# Mutating a nanobody against a cohesin domain-containing protein

The target is a cohesin domain-containing protein, or possibly one domain of it: MAIRKRKESADLTVNPGSDVILNITIGNAQIGASVVRFDKDPAALSKGEIRNLRLGTAADLKGKTLKVTTNVLDTNSLTNGIVVTYAISACNPSVLLYQDEVKTDGDIMSFLLDFNFK

The starting binder, a nanobody numbered sequentially along its chain: EVQLVESGGGVVQPGGSLRLSCAASGFTDTTSTMYWYRQAAGIERELIASIKSDGSTKYVDSVKGRFTISRDNSENTMYLQMNSLRAEDTGLYYCAKWPRGIRVPVPGPGYGFYVWGQGTLVTVSS

Co-folded model of the target and the binder:
């Protein structure tokens, strides 16, 4: 089992007056989980399957970085394509897509993401 | 700009052979898996074969033993050797890559995107 790591960063503008909600969807019938934490907090905000996770308001988030690690196990026999969608309500952009591939069935794709709120 | 260009399609009798080519250009990542799809009239595109940068291959059962996918990483080109062609192999043949990166617009939650060529037509008729 090998692990492919990919680091990415994105800047997000938060619309005033709305709660920011994170949803993470792992595609291609793959199995995966995420760890979500604010950069300066020692404890994870959430782990595992990320659905309807409230991150805060524009005032709460301005100037903060959210670190998201998503690990995906390649279990699809016909393709090694990995895709993860990050839906982040009340933000611009409000959807981020990361796709990549692993070399061998059973390898792990790890996306290490920084979301910077502006 | 990223581009895939297929060539080598044509008209052939049942039992005949054709060799398709797919030339890739403009990709910064030359190691991603390349795919052949085909589309017959009135049918959705179907995956028929894939090849990784290390040369390992997968095929759907309907083409196994008749089609051979290969790639030349130095030329950034993929090939499909099609032998023992049948009328049901008639269709438009596309190559595709699953690129690393983000594209806008996003196709929907959990869906990725391929880069597609324009296709090359294969007609198998007596």
């Amino acid at each position: 089992m090998a692990i492919r790591k990919r680091k990415e960063s994105a800047d997000l503008t938060v619309n005033p007056g709305s709660d920011v909600i994170l949803n993470i969807t792992i595609g291609n019938a793959q199995i995966g989980a995420s760890v979500v934490r604010f950069d300066k907090d020692p404890a994870a905000l959430s782990k595992g399957e990320i659905r309807n996770l409230r991150l805060g308001t524009a005032a709460d988030l301005k100037g903060k970085t959210l670190k998201v690690t998503t690990n995906v196990l390649d279990t699809n026999s016909l393709t090694n394509g990995i895709v993860v969608t990050y839906a982040i309500s009340a933000c611009n952009p409000s959807v981020l897509l990361y796709q990549d591939e692993v070399k061998t069935d059973g390898d792990i794709m790890s996306f290490l993401l920084d979301f910077n709120f502006k | 700009e990223v581009q895939l260009v297929e060539s080598g399609g044509g008209v052939v009798q049942p039992g005949g052979s054709l060799r398709l080519s797919c030339a890739a250009s403009g990709f910064t990542d030359t190691t991603s898996t390349m795919y052949w799809y085909r589309q017959a009239a009135g049918i959705e595109r179907e995956l028929i074969a894939s090849i990784k940068s290390d040369g390992s291959t997968k095929y759907v059962d309907s083409v196994k033993g008749r089609f051979t996918i290969s790639r030349d990483n130095s030329e950034n080109t993929m090939y499909l050797q099609m032998n023992s062609l049948r009328a049901e192999d008639t269709g438009l043949y596309y190559c595709a890559k699953w690129p690393r990166g983000i594209r806008v617009p996003v196709p929907g939650p959990g869906y990725g995107f391929y880069v597609w060529g324009q296709g090359t037509l294969v007609t198998v008729s007596s």

All structures and binding changes here are computed predictions, not measurements.

## Variant 1

With leucine in place of Tyr111 in CDR3, how does the binder compare with the starting design in affinity?

Result: It is predicted to fall short. The mutation trades an aromatic ring and hydroxyl for a smaller aliphatic group, but neither binder is placed reliably on the target, so contacts cannot explain the loss. The starting sequence remains the working design.

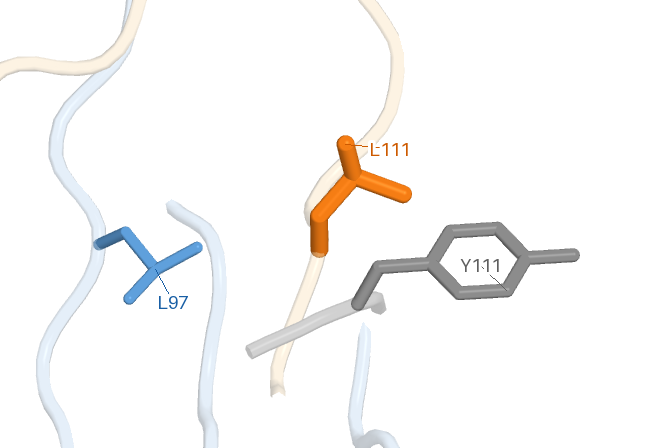
Leucine (orange) in place of binder Tyr111 (gray), with target Leu97 (blue). These views use one predicted model apiece and draw its polar contacts as dashes; only those that persist from model to model count as bonds in the text.

## Variant 2

Do aspartate in place of Thr33 in CDR1, and lysine in place of Arg100 and asparagine in place of Gly110 in CDR3, reduce the binder's affinity?

Result: Yes, predicted affinity drops. The mutations add a negative charge, reshape a positive side chain and remove a flexible glycine. Without a dependable structure, the cause stays open.

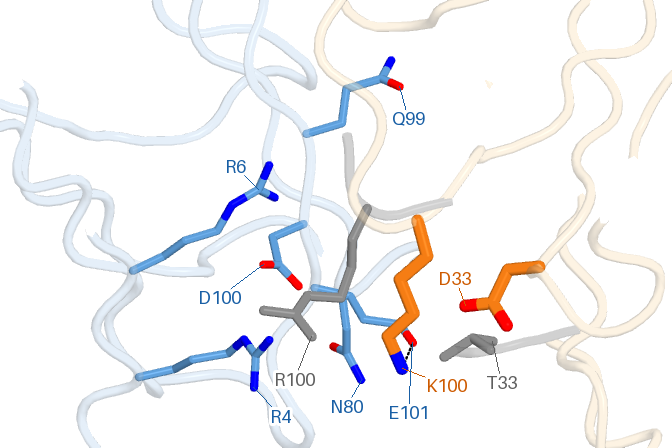
Lysine in place of binder Arg100 and aspartate in place of Thr33, with target Arg4, Asn80 and Asp100.

## Variant 3

Is the binder stronger with glycine in place of Ser50 in CDR2, plus glutamate in place of Pro99 and alanine in place of Pro107 in CDR3?

Result: No, it is modelled as weaker. Losing prolines and gaining glycine may loosen the loops, though no trustworthy contacts support this inference.

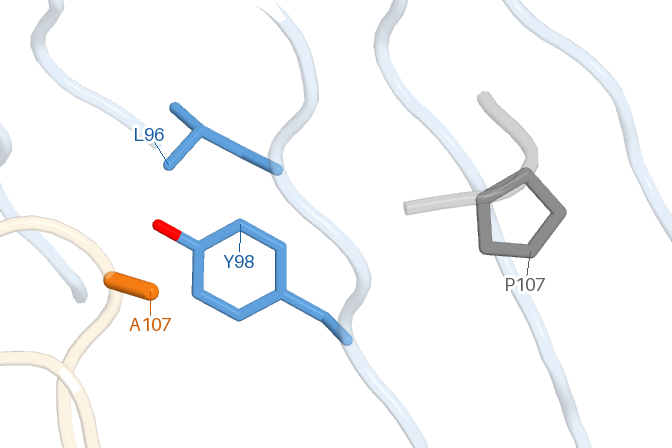
Alanine in place of binder Pro107, with target Leu96 and Tyr98 and the old binder overlaid on the new pose.

## Variant 4

Does threonine in place of Trp98, in the binder's CDR3, strengthen or weaken the complex?

Result: It weakens the predicted complex. A small polar residue offers much less packing surface than tryptophan, but what either touches is uncertain here.

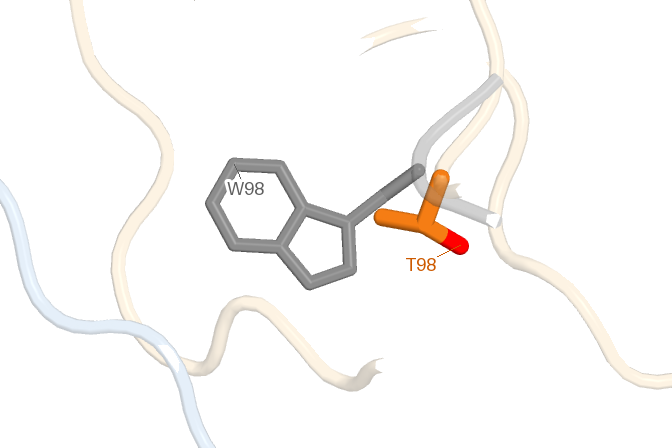
Threonine in place of binder Trp98, with the old binder overlaid on the new pose and no target residue near enough to draw.

## Variant 5

How does a binder whose CDR3 has phenylalanine in place of Trp98, arginine in place of Pro99 and tyrosine in place of Arg100 compare with the working design?

Result: Its computed affinity is lower. The ring at 98 shrinks, and the positive charge shifts from 100 to 99. The binding geometry is too uncertain to say why it loses.

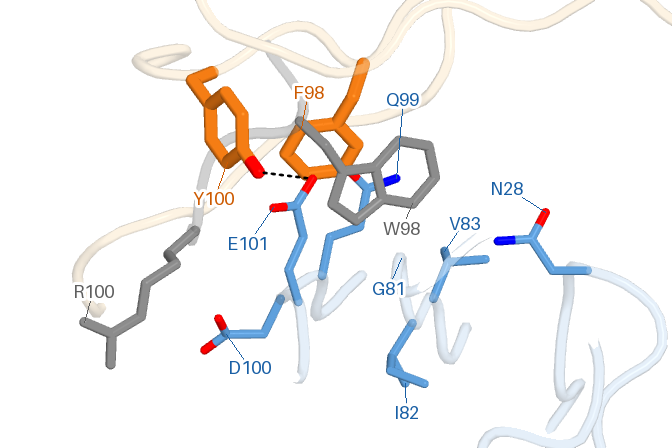
Phenylalanine in place of binder Trp98 and tyrosine in place of Arg100, with target Val83, Gln99 and Asp100.

## Variant 6

Do serine in place of Thr33 in CDR1, and arginine in place of Pro99 and isoleucine in place of Phe113 in CDR3, lower the binder's affinity?

Result: Yes, they are expected to lower it. A methyl group, a backbone constraint and an aromatic ring go at once, and no reliable placement separates their effects.

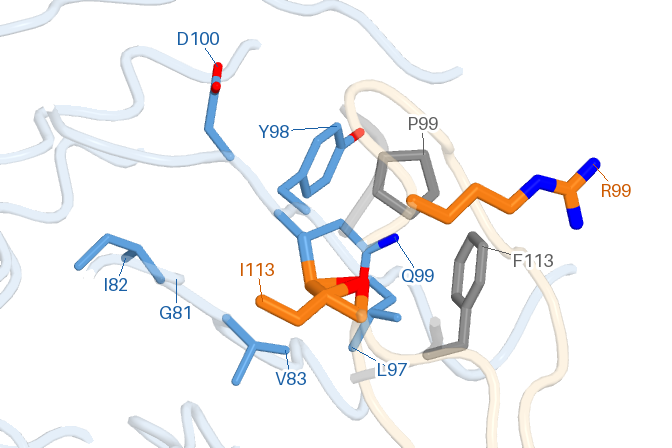
Isoleucine in place of binder Phe113 and arginine in place of Pro99, with target Val83, Leu97 and Gln99.

## Variant 7

Do asparagine in place of Thr33 in CDR1, with lysine in place of Arg100 and glutamine in place of Pro109 in CDR3, make a stronger binder?

Result: No, the prediction is a weaker one. Charge is preserved and polar amides are added, but again there are no dependable contacts to interpret.

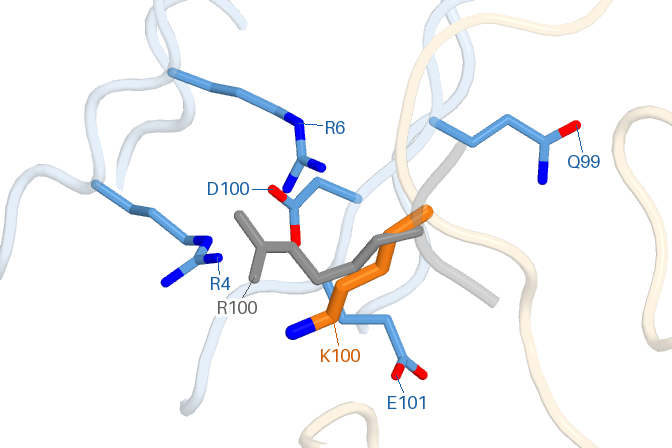
Lysine in place of binder Arg100, with target Arg4, Arg6 and Asp100.

## Variant 8

Does serine in place of Trp98, in the binder's CDR3, tighten or loosen binding?

Result: It loosens modelled binding. Serine and threonine both lose to tryptophan, suggesting that bulk matters here, although the contacts remain unresolved. The working design is still the starting sequence.

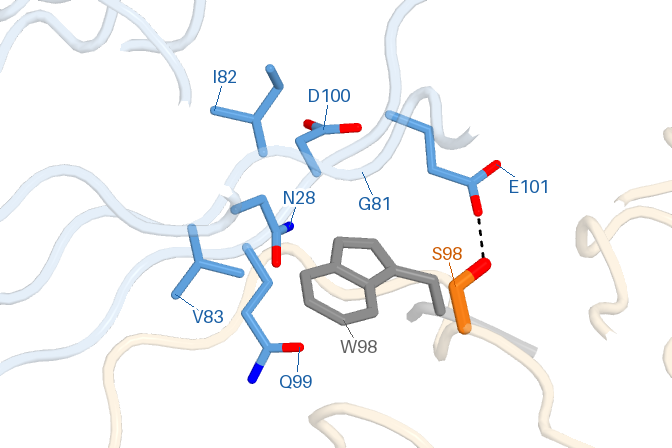
Serine in place of binder Trp98, with target Gly81, Ile82, Val83 and Gln99.

## Variant 9

How does the binder fare against the working design with serine in place of Arg100, leucine in place of Tyr111 and isoleucine in place of Phe113, all in CDR3?

Result: It far outperforms it in predicted affinity, and a credible binding arrangement appears where there was none. Binder Ser100 rests against target Asp100, binder Leu111 grazes target Asn28 and Val83, and the backbone of binder Ile113 hydrogen-bonds to target Gln99.

Smaller side chains may let the loop settle against the target's strands. No single mutation earns the credit, and leucine alone loses in variant 1. All three carry forward as the new working design.

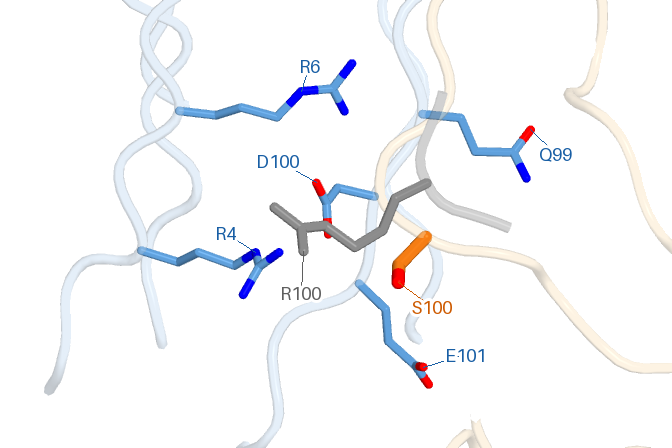
Serine in place of binder Arg100, with target Arg4, Arg6 and Asp100.

## Variant 10

Does serine in place of Gly112 in CDR3 reduce the binder's affinity?

Result: Yes, predicted affinity falls sharply. The glycine lightly touches target Val83, Leu97 and Gln99, whereas with serine the binder has no reliable placement. There may be no room for a side chain, or the loop may need glycine's backbone freedom.

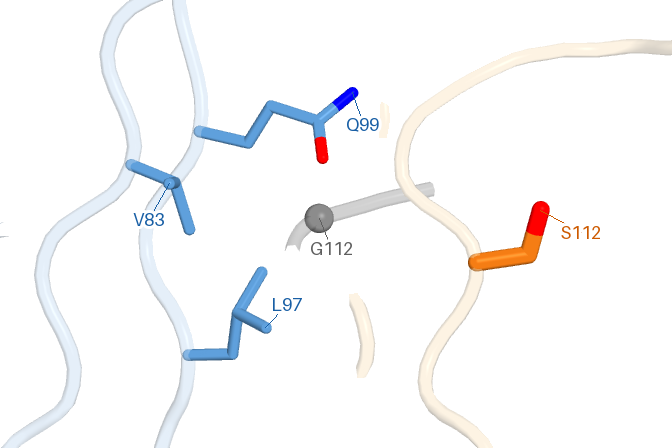
Serine in place of binder Gly112, overlaid on the earlier design's pose, with target Val83, Leu97 and Gln99.

## Variant 11

Is the binder stronger with asparagine in place of Tyr35 in CDR1, and tyrosine in place of both Ser100 and Leu111 in CDR3?

Result: No, it is computed to be far weaker, and its position becomes uncertain. In the working design, binder Tyr35 hydrogen-bonds to the backbone of target Asn80, which shorter asparagine might not reach. The new tyrosines could also crowd target Asp100, Asn28 and Val83.

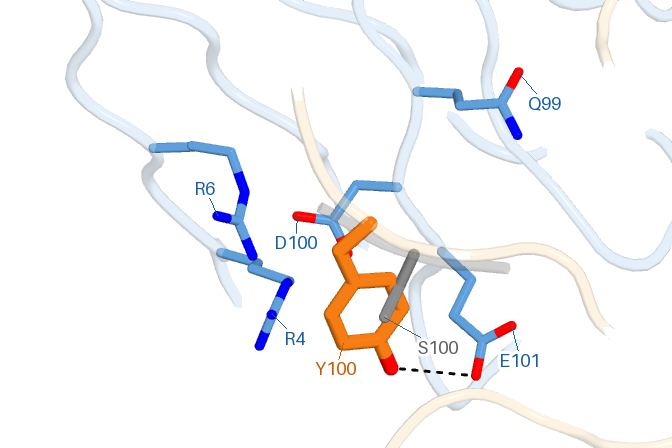
Tyrosine in place of binder Ser100, with target Arg4, Arg6 and Asp100.

## Variant 12

Does valine in place of Ser50, in the binder's CDR2, strengthen or weaken the complex?

Result: It strengthens the modelled complex. Serine's hydrogen bond to the backbone of target Leu78 gives way to valine packing against that leucine, a plausible nonpolar match.

Hydrogen bonds also appear from binder Thr33 to target Asn80, binder Tyr35 to target Thr79, and binder Lys52 to the backbone of target Ser77. Binder Leu47 loses its packing against target Thr79, but the whole target loop may be better seated. Val50 joins the working design.

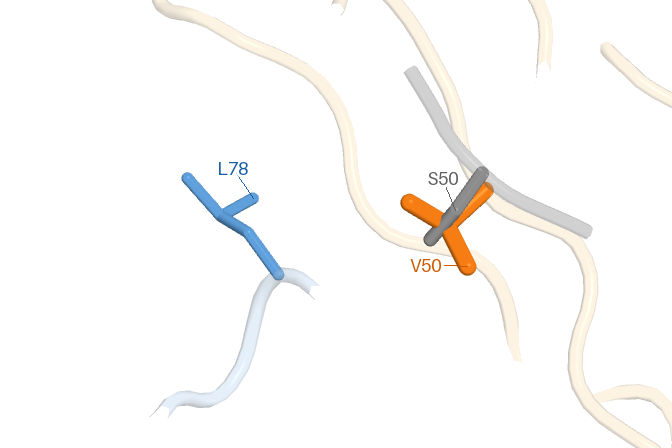
Valine in place of binder Ser50, with target Leu78.

## Variant 13

How does a binder with serine in place of Thr33 in CDR1, plus leucine in place of Val104 and valine in place of Gly108 in CDR3, compare with the working design?

Result: It falls far short in predicted affinity and no longer docks convincingly. Beforehand, binder Thr33 hydrogen-bonds to target Asn80, binder Val104 pairs backbones and packs with target Leu97, and binder Gly108 skims target Thr85 and Val95. Extra bulk may disturb the fit along the strands, but this variant isolates no cause.

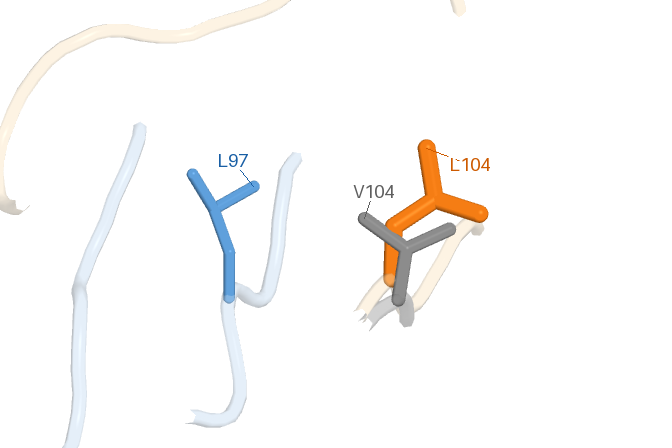
Leucine in place of binder Val104, with target Leu97.

## Variant 14

Do tryptophan in place of Tyr35 in CDR1, and glutamate in place of Gly110 and methionine in place of Gly112 in CDR3, cost the binder affinity?

Result: Yes, the predicted loss is large, and no dependable arrangement survives. Tryptophan lacks the hydroxyl of binder Tyr35, a residue that hydrogen-bonds to target Thr79 and Asn80. Both glycines lie close to target Val83 and Leu97, where long side chains may clash. Any of these could contribute.

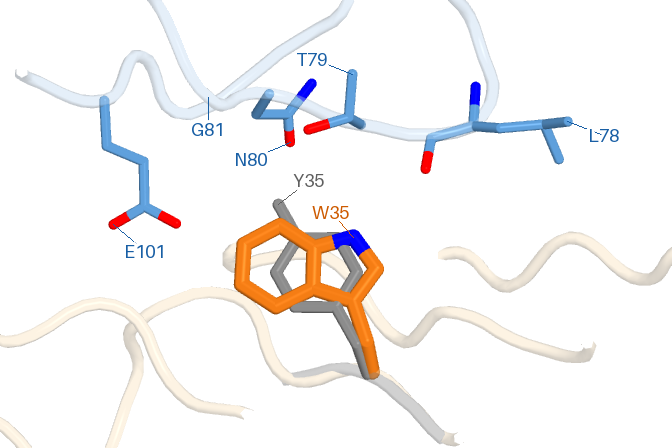
Tryptophan in place of binder Tyr35, overlaid on the earlier design's pose, with target Leu78, Thr79 and Asn80.

## Variant 15

Is the binder stronger with lysine in place of Ser100, alanine in place of Gly108 and leucine in place of Gly110, all in CDR3?

Result: No, it is expected to be much weaker, and its contacts cannot be assigned. The original serine sits against target Asp100, and both glycines brush target Thr85. Lysine might seem a good partner for aspartate, but all three mutations add bulk, so crowding is a possible cause.

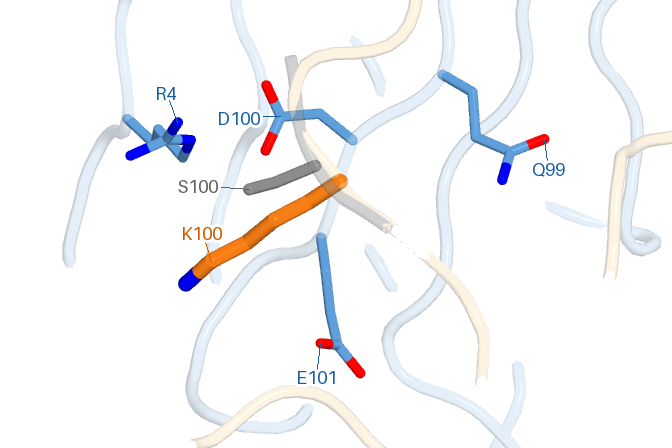
Lysine in place of binder Ser100, with target Arg4, Asp100 and Glu101.

## Variant 16

Does leucine in place of Val104 in the binder's CDR3, on its own, strengthen or weaken the complex?

Result: It greatly weakens the predicted complex. Backbone hydrogen bonding to target Leu97 persists, but packing against that residue disappears. Binder Pro105 also loses its packing with target Leu96, as does binder Pro109 with target Thr25. Leucine is longer and branches farther from the backbone, which probably displaces the loop. This mutation could be enough to explain variant 13.

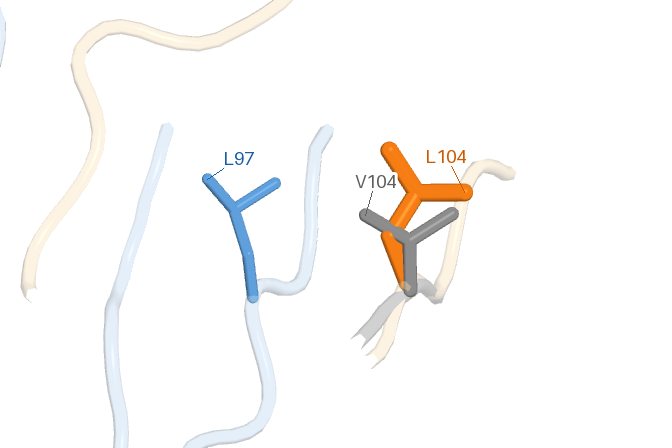
Leucine in place of binder Val104, beside target Leu97.

## The final design

The best design overall is variant 12, with binder Val50, Ser100, Leu111 and Ile113: EVQLVESGGGVVQPGGSLRLSCAASGFTDTTSTMYWYRQAAGIERELIAVIKSDGSTKYVDSVKGRFTISRDNSENTMYLQMNSLRAEDTGLYYCAKWPSGIRVPVPGPGLGIYVWGQGTLVTVSS

It is predicted to bind far better than the start, with moderate confidence in the interface.

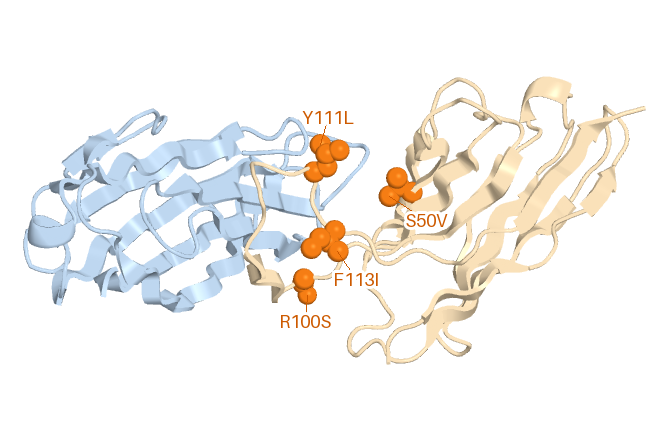
The final complex, with the target pale blue, the binder pale orange and side chains that differ from the start as orange spheres.

## What this target wants from a binder

The predictions favor a CDR3 that runs along a target strand, with binder Gly101, Ile102, Val104 and Val106 hydrogen-bonding backbone to backbone with target Gln99, Leu97 and Val95. They favor compact valine at binder position 104 and bulky tryptophan at 98, which in the final model covers target Gly81, Ile82, Val83 and Gln99.

At the target loop from Ser77 to Asn80, they favor nonpolar valine at binder position 50 against target Leu78. Binder Thr33, Tyr35 and Lys52 supply hydrogen bonds there, though none is tested alone.

Elsewhere in CDR3, the predictions favor smaller residues: Ser100, Leu111 and Ile113 as a set, glycine at 112 and, less certainly, glycine at 108 and 110. They argue against filling those glycine positions, restoring bulk at 100, replacing Trp98 with a small polar residue or lengthening Val104 to leucine.